User: The target is the nucleoid-associated protein DCK95_05025 from Anaerolineae, possibly one domain of it: MARGQKGLMDSENLMGQMREMQEHLKVAQKELEKEEISADVRGGAIKITFTGAQECKSVEIDPELLKTLDAAALEGLMMDVINKGLDRVRKHTMKKLGPISGMGR

The starting binder is a nanobody: QVQLVESGGGLVQPGGRLRLSCAASGFTFSEFGMQWYRQSPGTERELVAAINADDGGTDYGDSVKGRFTISRDNAKTTVYLEMNSLKPEDTATYYCSARRDRTKYWGRGTQVTVSS

This is the structural model for those sequences.
């Protein structure tokens, strides 16, 4: 009898906690969509900007760099800056969502 | 007024060392990425070394990797290029450059000559 009532109260607490967590996640995800996270290489000569939802907003390349850069070198620099930007987005997302979801470190 | 003033150039023997400095003023130095470019007569300027404003990450041209080191001191608003194991093909005018977004500034250059 007491365990049955305690079990029901625990179930209602869990559902309330789940709803609160879902609401916090929705708010955080909406904030992430509006945030901009940038990464540079070559001292700012190449810059990429992502949203917290991993949408690429812009790529900037210094025209001076292109005067002596061949396609293979540019491809390597683009890989570097894209991966740097995505890593920053992932770390930012983890920092923002981790405490809410119980997965943060 | 924005200024970038390079110094430390000169004549040096092959295998020698030089340290270039670039003193900056007239802008918020810590917000700008810094670069060293070099140019020989009849060629385009080429990037030698770069250092990011945000994380201090460095990049080098393939021909200088392992021999040159870029660094910055935000308190002194100065960027440096330590050049080791210098070769005749490093002979050029070296230019300091600062960039934030689409804003870019250039120094006037300092001559480095590597000759026996």
């Amino acid at each position: 009898m007491a365990r049955g009532q305690k079990g029901l109260m625990d179930s209602e607490n869990l559902m309330g906690q789940m709803r609160e967590m879902q609401e916090h996640l929705k708010v955080a995800q909406k904030e992430l969509e509006k945030e901009e996270i940038s990464a540079d290489v070559r001292g700012g000569a190449i810059k990429i900007t992502f949203t917290g939802a991993q949408e690429c907003k812009s790529v900037e390349i210094d025209p001076e760099l292109l005067k002596t850069l061949d396609a293979a070198a540019l491809e390597g620099l683009m890989m570097d800056v894209i991966n740097k930007g995505l890593d920053r987005v992932r770390k930012h997302t983890m920092k923002k969502l981790g405490p809410i979801s119980g997965m943060g470190r | 007024q924005v200024q970038l003033v390079e110094s430390g150039g000169g004549l040096v023997q092959p295998g020698g060392r030089l340290r270039l400095s670039c003193a900056a003023s007239g802008f918020t130095f810590s917000e700008f990425g810094m670069q060293w470019y070099r140019q020989s007569p009849g060629t385009e300027r080429e990037l030698v070394a770069a250092i990011n404003a945000d994380d201090g990450g460095t990049d080098y041209g393939d021909s200088v990797k392992g021999r040159f080191t870029i660094s910055r001191d935000n308190a002194k608003t100065t960027v440096y290029l330590e050049m080791n194991s210098l070769k005749p093909e490093d002979t050029a005018t070296y230019y300091c450059s600062a960039r934030r977004d689409r804003t870019k500034y250039w120094g006037r250059g300092t001559q480095v000559t590597v000759s026996s």

Where do they meet?

Expert: The site centers on the target's Arg42–Gly44 loop. Nearby strands carry Asp40, Lys47 and Glu60, another loop carries Asp62, and helices supply Glu64, Lys84 and Arg88. Numbering is sequential along each chain, without an antibody scheme. Every structure and binding outcome here is computed, not measured.

User: The binder's Asp55, in CDR2, forms salt bridges with the target's Lys84 and Arg88. What does Asp55Trp do?

Expert: It is expected to hurt badly, and the variant has no reliable docked position. A bulky, neutral ring probably cannot replace a carboxylate between two positive charges.

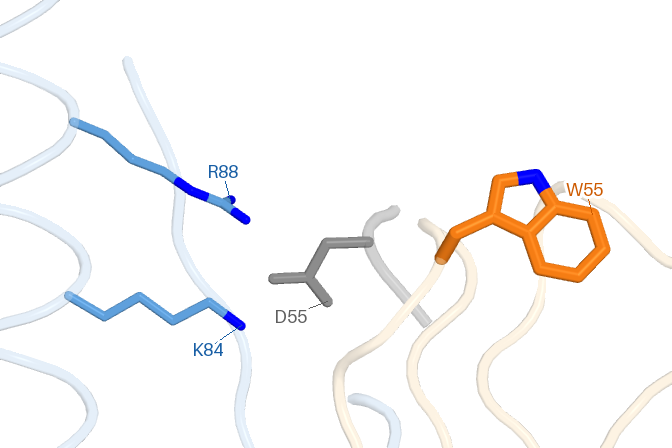
Asp55Trp is laid onto the earlier pose, with the old side chain gray, the new one orange and target Lys84 and Arg88 blue. Throughout, dashed lines are the polar contacts of just the one model drawn; the text goes by what most predictions agree on, which may be fewer bonds.

User: Arg102 in the binder's CDR3 just grazes the target's Glu60. What about Arg102Tyr?

Expert: Predicted binding is reduced. The ring rests against Glu60, but the binder's Gln35 loses its hydrogen bond to the target's Gly43 backbone. A positive charge may suit this acidic neighbor better.

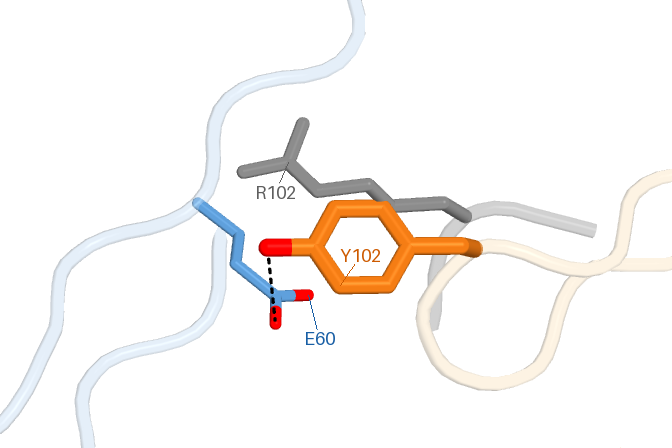
Arg102Tyr is shown with target Glu60.

User: The binder's Asp101, also in CDR3, pairs with the target's Lys47 but lies near its like-charged Glu60. And Asp101Asn?

Expert: Predicted binding is essentially unchanged. The amide hydrogen-bonds to Lys47, so losing both an attraction and a repulsion may even out. The starting sequence remains the best design so far.

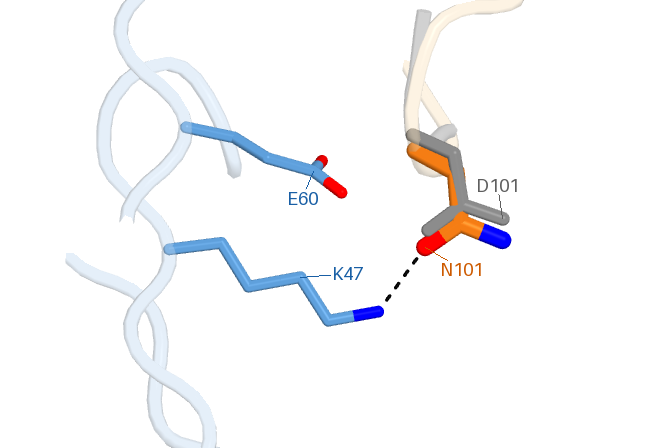
Asp101Asn is shown with target Lys47 and Glu60.

User: Back at the binder's Asp55, which bridges to target Lys84 and Arg88, how does Asp55Tyr fare?

Expert: Predicted binding is sharply reduced, and the placement is uncertain. Like tryptophan, tyrosine adds bulk and removes charge, and either could be responsible.

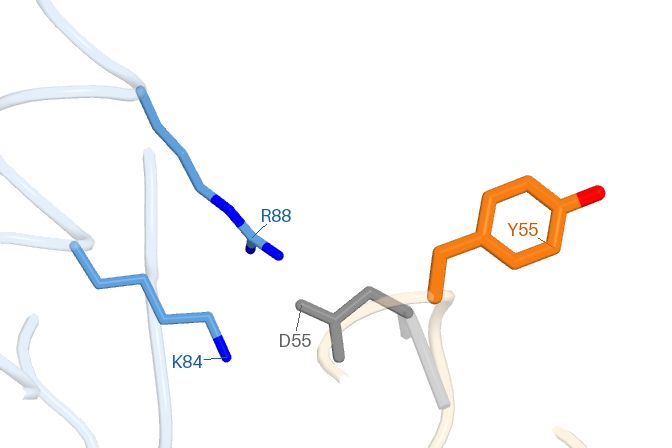
Asp55Tyr is shown with target Lys84 and Arg88.

User: The binder's Asn52, in CDR2, lies against target Asp40 and hydrogen-bonds to the backbone there and at Gly43. What happens with Asn52Pro?

Expert: A large loss in binding is predicted, with no trustworthy pose. Proline cannot donate hydrogen bonds and may also distort CDR2.

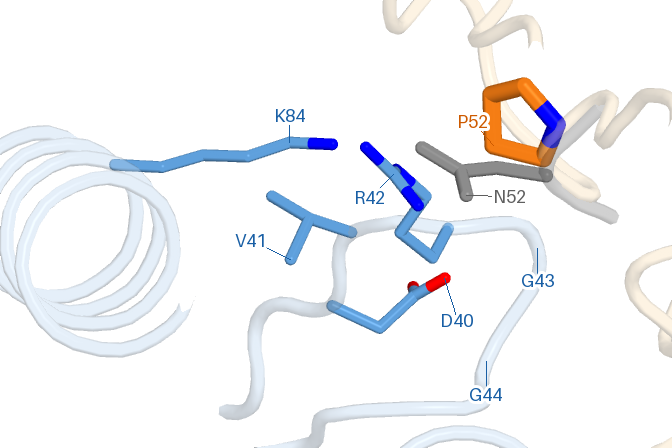
Asn52Pro is shown with target Asp40 through Gly44 and Lys84.

User: Ala50 in the binder's CDR2 sits against target Arg42. Does Ala50Ser matter?

Expert: It is expected to hurt, and the binding geometry becomes doubtful. Arginine's hydrocarbon stem may prefer a methyl group to a hydroxyl that is costly to bury.

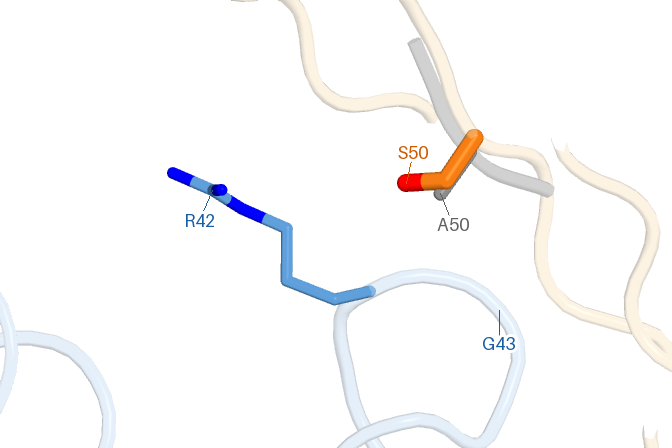
Ala50Ser is shown with target Arg42 and Gly43.

User: Next door, the binder's Ile51 only brushes target Gly43. What of Ile51Ala?

Expert: Predicted binding stays about level, so the edit is not kept. Alanine brushes Gly43 too, and the binder's Asp59 gains a salt bridge to target Arg42. The isoleucine side chain seems to add little to the interface.

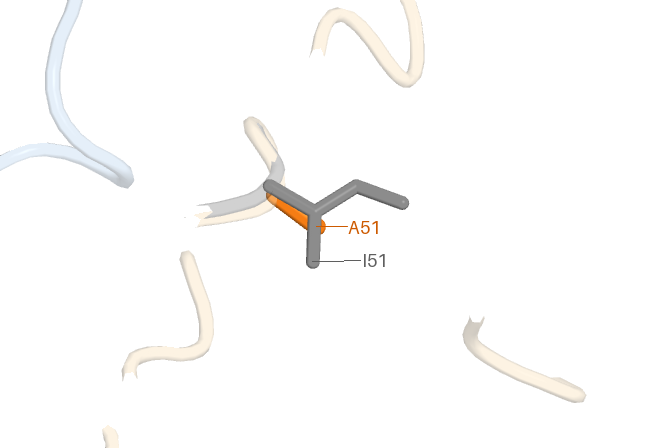
Ile51Ala is shown, with no target residue near enough to draw.

User: Gly33, in the binder's CDR1, makes slight contact with target Gly43. How about Gly33Lys?

Expert: This is expected to hurt severely, and no dependable pose emerges. There is probably no room for a long side chain so near the target's loop.

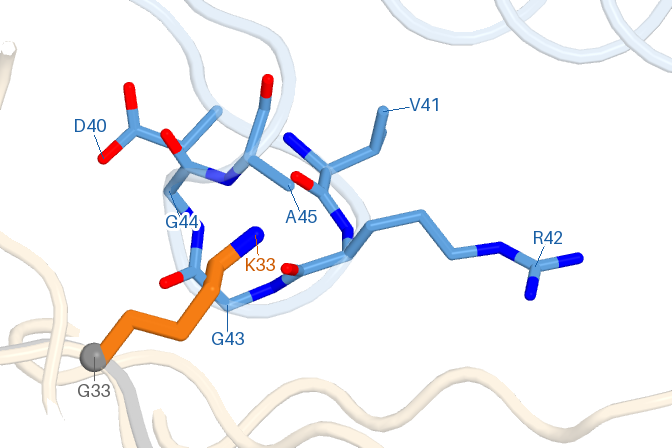
Gly33Lys is laid onto the earlier pose beside target Asp40 through Ala45.

User: The binder's Asp54, in CDR2, forms a salt bridge with target Arg88 but sits near the acidic Asp40. What does Asp54Ala give?

Expert: Predicted binding is reduced, and the docking is unsure. The attraction to Arg88 may be worth more than relief from Asp40.

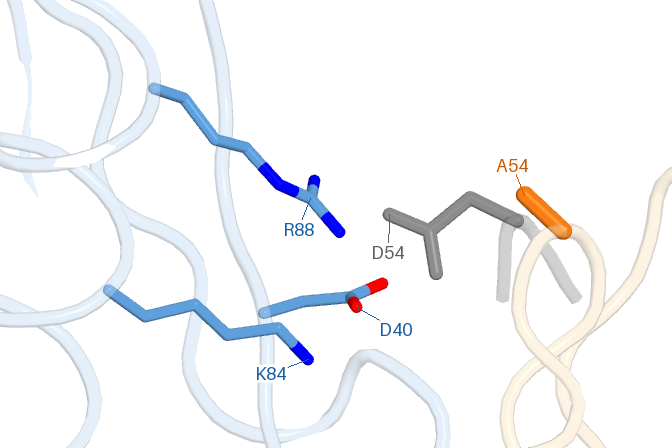
Asp54Ala is shown with target Asp40, Lys84 and Arg88.

User: Returning to the binder's Arg102 and its light contact with target Glu60, what about Arg102Ser?

Expert: It is expected to hurt. Serine makes no lasting contact with the target. Both a large and a small neutral replacement fall short, suggesting that the charge helps.

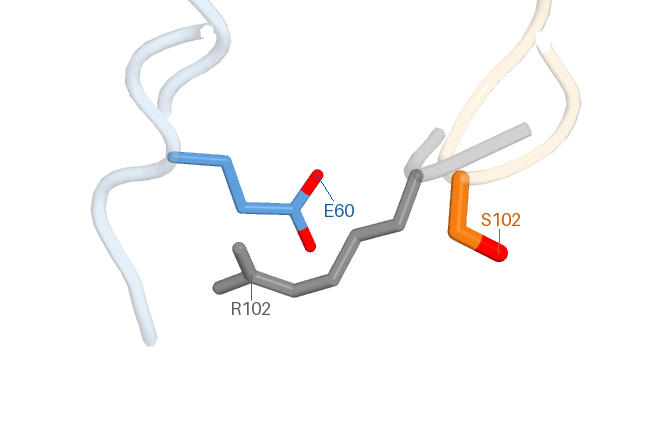
Arg102Ser is shown with target Glu60.

User: And Gly33Pro, where the binder's glycine skims target Gly43?

Expert: Predicted binding drops, leaving the pose in doubt. Together with the lysine variant, this suggests the position needs glycine's small size or flexibility.

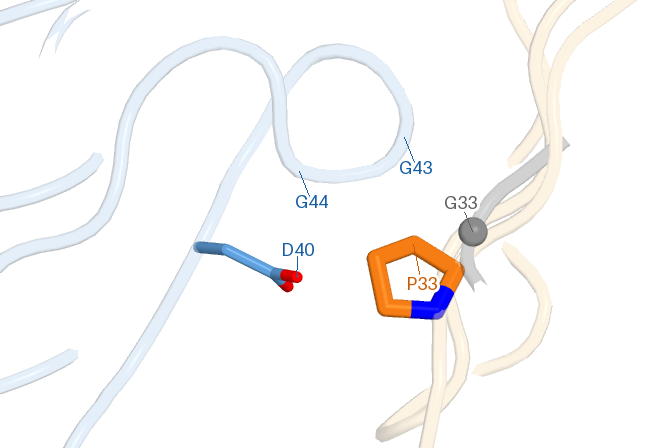
Gly33Pro is shown with target Asp40, Gly43 and Gly44.

User: Asp54Arg reverses the binder's charge between target Asp40 and its salt-bridge partner, Arg88. What follows?

Expert: Predicted binding is reduced, again without a secure placement. Arginine could complement Asp40, but like alanine it gives up the attraction to the basic helix, and it may be repelled there.

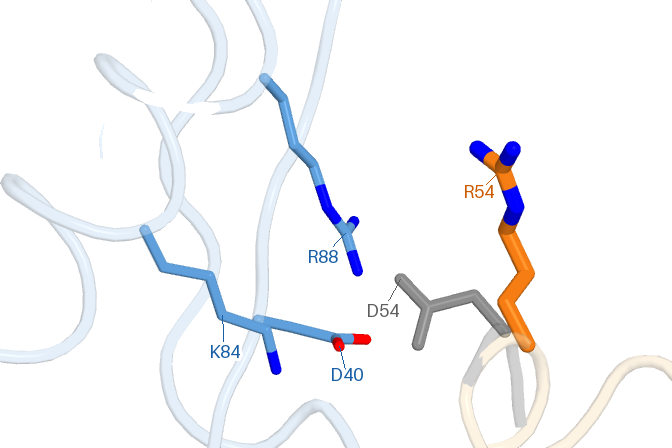
Asp54Arg is shown with target Asp40, Lys84 and Arg88.

User: Glu31 in the binder's CDR1 has no consistent target contact. What does Glu31Asn do?

Expert: Predicted binding hardly moves. Asparagine also stays clear of the target, which probably explains the indifference.

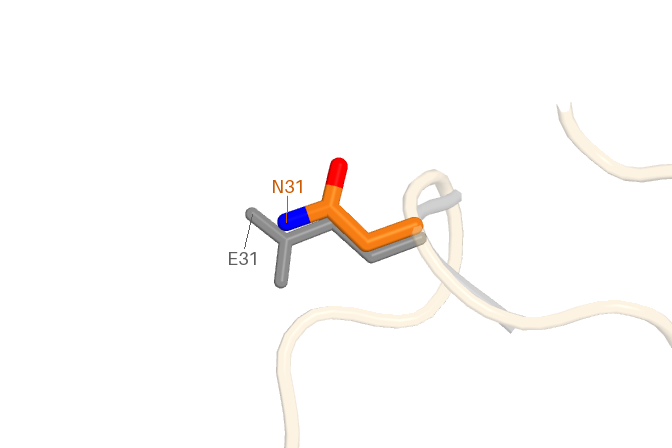
Glu31Asn is shown, with no target residue in drawing range.

User: The binder's Arg99, in CDR3, lies against target Gly44 and Asp62, with a backbone hydrogen bond to the first and a salt bridge to the second. What about Arg99His?

Expert: Predicted binding is about the same, so the starting design stands. Histidine contacts target Gly44, Ala45 and Asp62, hydrogen-bonding to the last. Contact with target Glu64 passes from the binder's Tyr37 to its Lys104. The ring's contacts may offset the lost salt bridge.

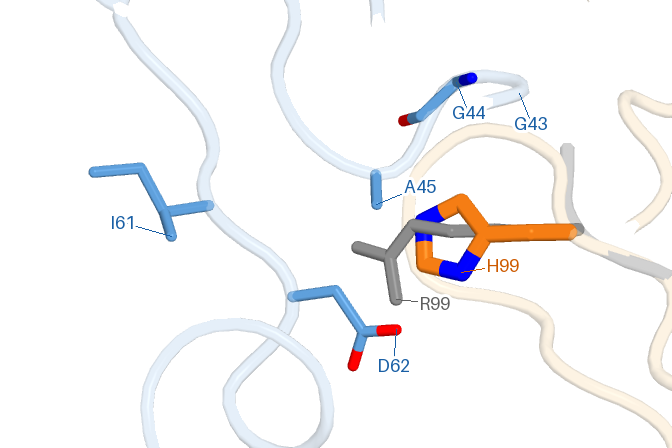
Arg99His is shown with target Gly43 through Ala45, Ile61 and Asp62.

User: And Arg99Tyr, replacing the same binder arginine at target Gly44 and Asp62?

Expert: Predicted binding is improved, making this the best design so far. Tyrosine spreads over target Gly44, Ala45, Glu60 and Asp62 and hydrogen-bonds to Glu60. Target Arg42 gains a salt bridge from the binder's Asp59 and a hydrogen bond from its Tyr60 backbone, while the Glu64 contact shifts as with histidine. The larger ring probably covers this patch more fully.

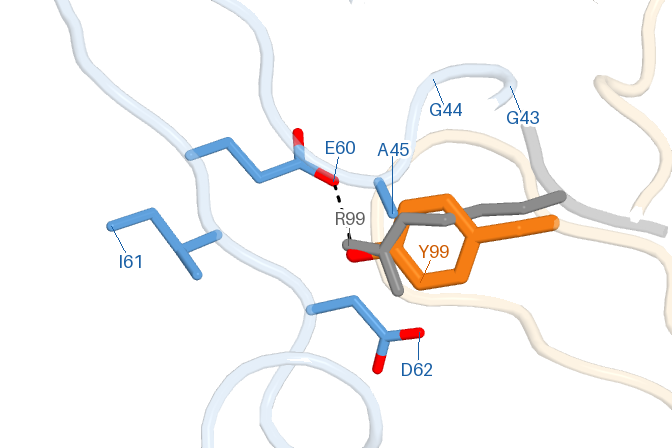
Arg99Tyr is shown with target Gly43 through Ala45 and Glu60 through Asp62.

User: With Tyr99 in place, what does Ala53Leu do? That binder alanine, in CDR2, has no persistent target contact.

Expert: Predicted binding is effectively unchanged, and alanine stays. The leucine's backbone hydrogen-bonds to target Asp40. The binder's Asn52 trades its Asp40 hydrogen bond for contacts with target Val41 and Arg42, and its Asp54 reaches target Ala39. However, binder Asp54 and Asp55 both lose their salt bridges to target Arg88, so gains and losses seem to cancel.

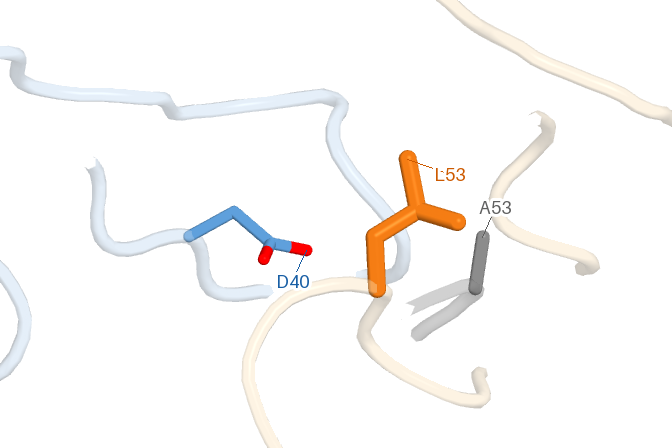
Ala53Leu is shown with target Asp40.

User: The binder's Asp59, in CDR2, now rests on target Arg42, forms a salt bridge with it and hydrogen-bonds to its backbone. How does Asp59Gln fare?

Expert: It is expected to hurt greatly. Glutamine keeps those contacts except the salt bridge. The binder's Tyr60 loses its bond to Arg42 and its Asn52 no longer leans on target Asp40, though its Asp54 gains a salt bridge to target Lys84. Glutamine may offer nothing in exchange for the charge, but the contacts do not fully explain so large a drop.

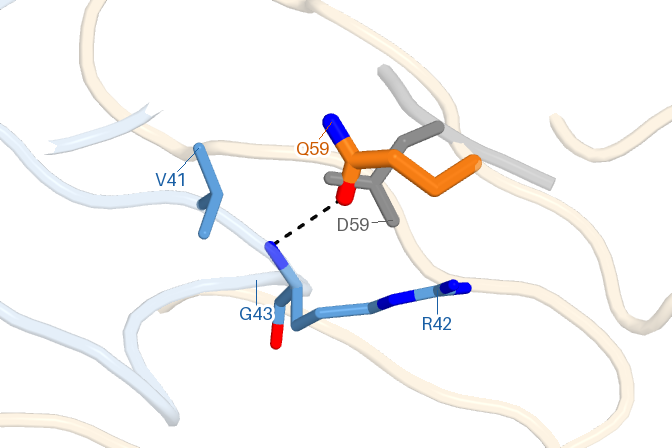
Asp59Gln is shown with target Val41, Arg42 and Gly43.

User: Gln35, in the binder's CDR1, hydrogen-bonds to the backbone of target Arg42 and Gly43. What happens with Gln35Ile?

Expert: Predicted binding is reduced. Isoleucine only grazes those residues, and the binder's Tyr60 loses its Arg42 bond, while its Lys104 swaps close contact with target Glu64 for a salt bridge. The loop's backbone probably needs a polar partner here.

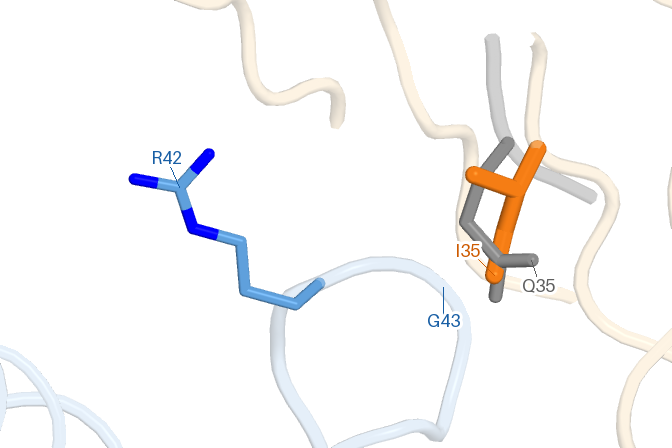
Gln35Ile is shown with target Arg42 and Gly43.

User: What about Asp59Tyr, at the binder aspartate that holds target Arg42 by close contact, salt bridge and backbone hydrogen bond?

Expert: It is expected to help, and it joins Tyr99 in the best design so far. Tyrosine lies against Arg42 with neither polar bond. The binder's Met34 gains a backbone-to-backbone hydrogen bond with target Gly43, and its Asn52 adds contact with target Val41 and a bond to the Arg42 backbone. The binder's Gln35 loses its Arg42 bond, and its Leu47 leaves target Arg42 and Leu65. Charge therefore seems dispensable here, perhaps because a ring can stack against arginine more effectively than glutamine can.

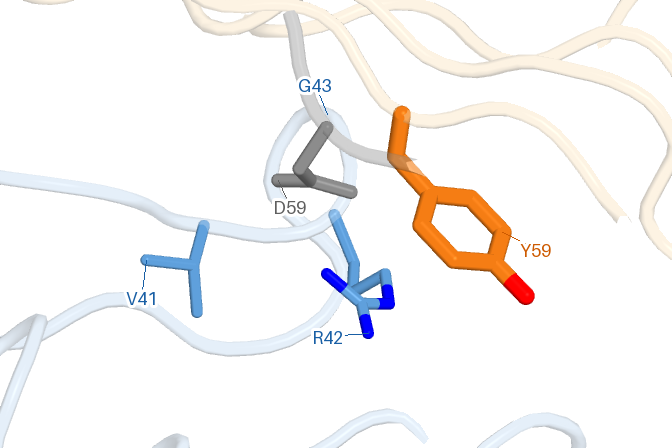
Asp59Tyr is shown with target Val41, Arg42 and Gly43.

User: Which design is best overall?

Expert: It carries Arg99Tyr and Asp59Tyr: QVQLVESGGGLVQPGGRLRLSCAASGFTFSEFGMQWYRQSPGTERELVAAINADDGGTYYGDSVKGRFTISRDNAKTTVYLEMNSLKPEDTATYYCSAYRDRTKYWGRGTQVTVSS

Its predicted binding is much improved over the start, with moderate confidence in the interface. In this model, the binder's Tyr99 lies on target Ile61, Asp62 and Pro63, and its Arg102 hydrogen-bonds to the target's Val59 backbone. Binder Asp54 and Asp55 both form salt bridges with target Lys84.

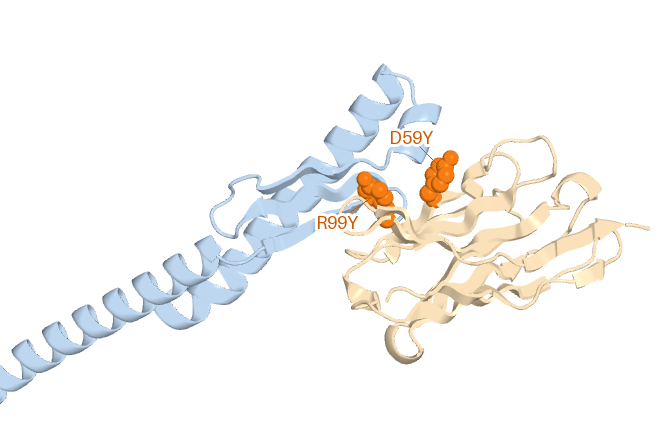
The whole final complex shows the target in pale blue and the binder in pale orange, with the changed side chains as orange spheres.

User: So what does this target want from a binder?

Expert: The predictions favor a close grip on the target's Asp40–Gly44 stretch. On the binder, that means polar Gln35 and Asn52 for backbone hydrogen bonds, small Gly33 and Ala50, and tyrosine at 59 against target Arg42. They also favor tyrosine at binder position 99 near target Asp62, aspartates at 54 and 55 facing target Lys84 and Arg88, and arginine at 102 near target Glu60. Binder positions 31, 51, 53 and 101 tolerate the one substitution tried at each.

In the binder, the predictions argue against lysine or proline at 33, isoleucine at 35, serine at 50, proline at 52 and glutamine at 59, and against giving up the charges at 54, 55 or 102.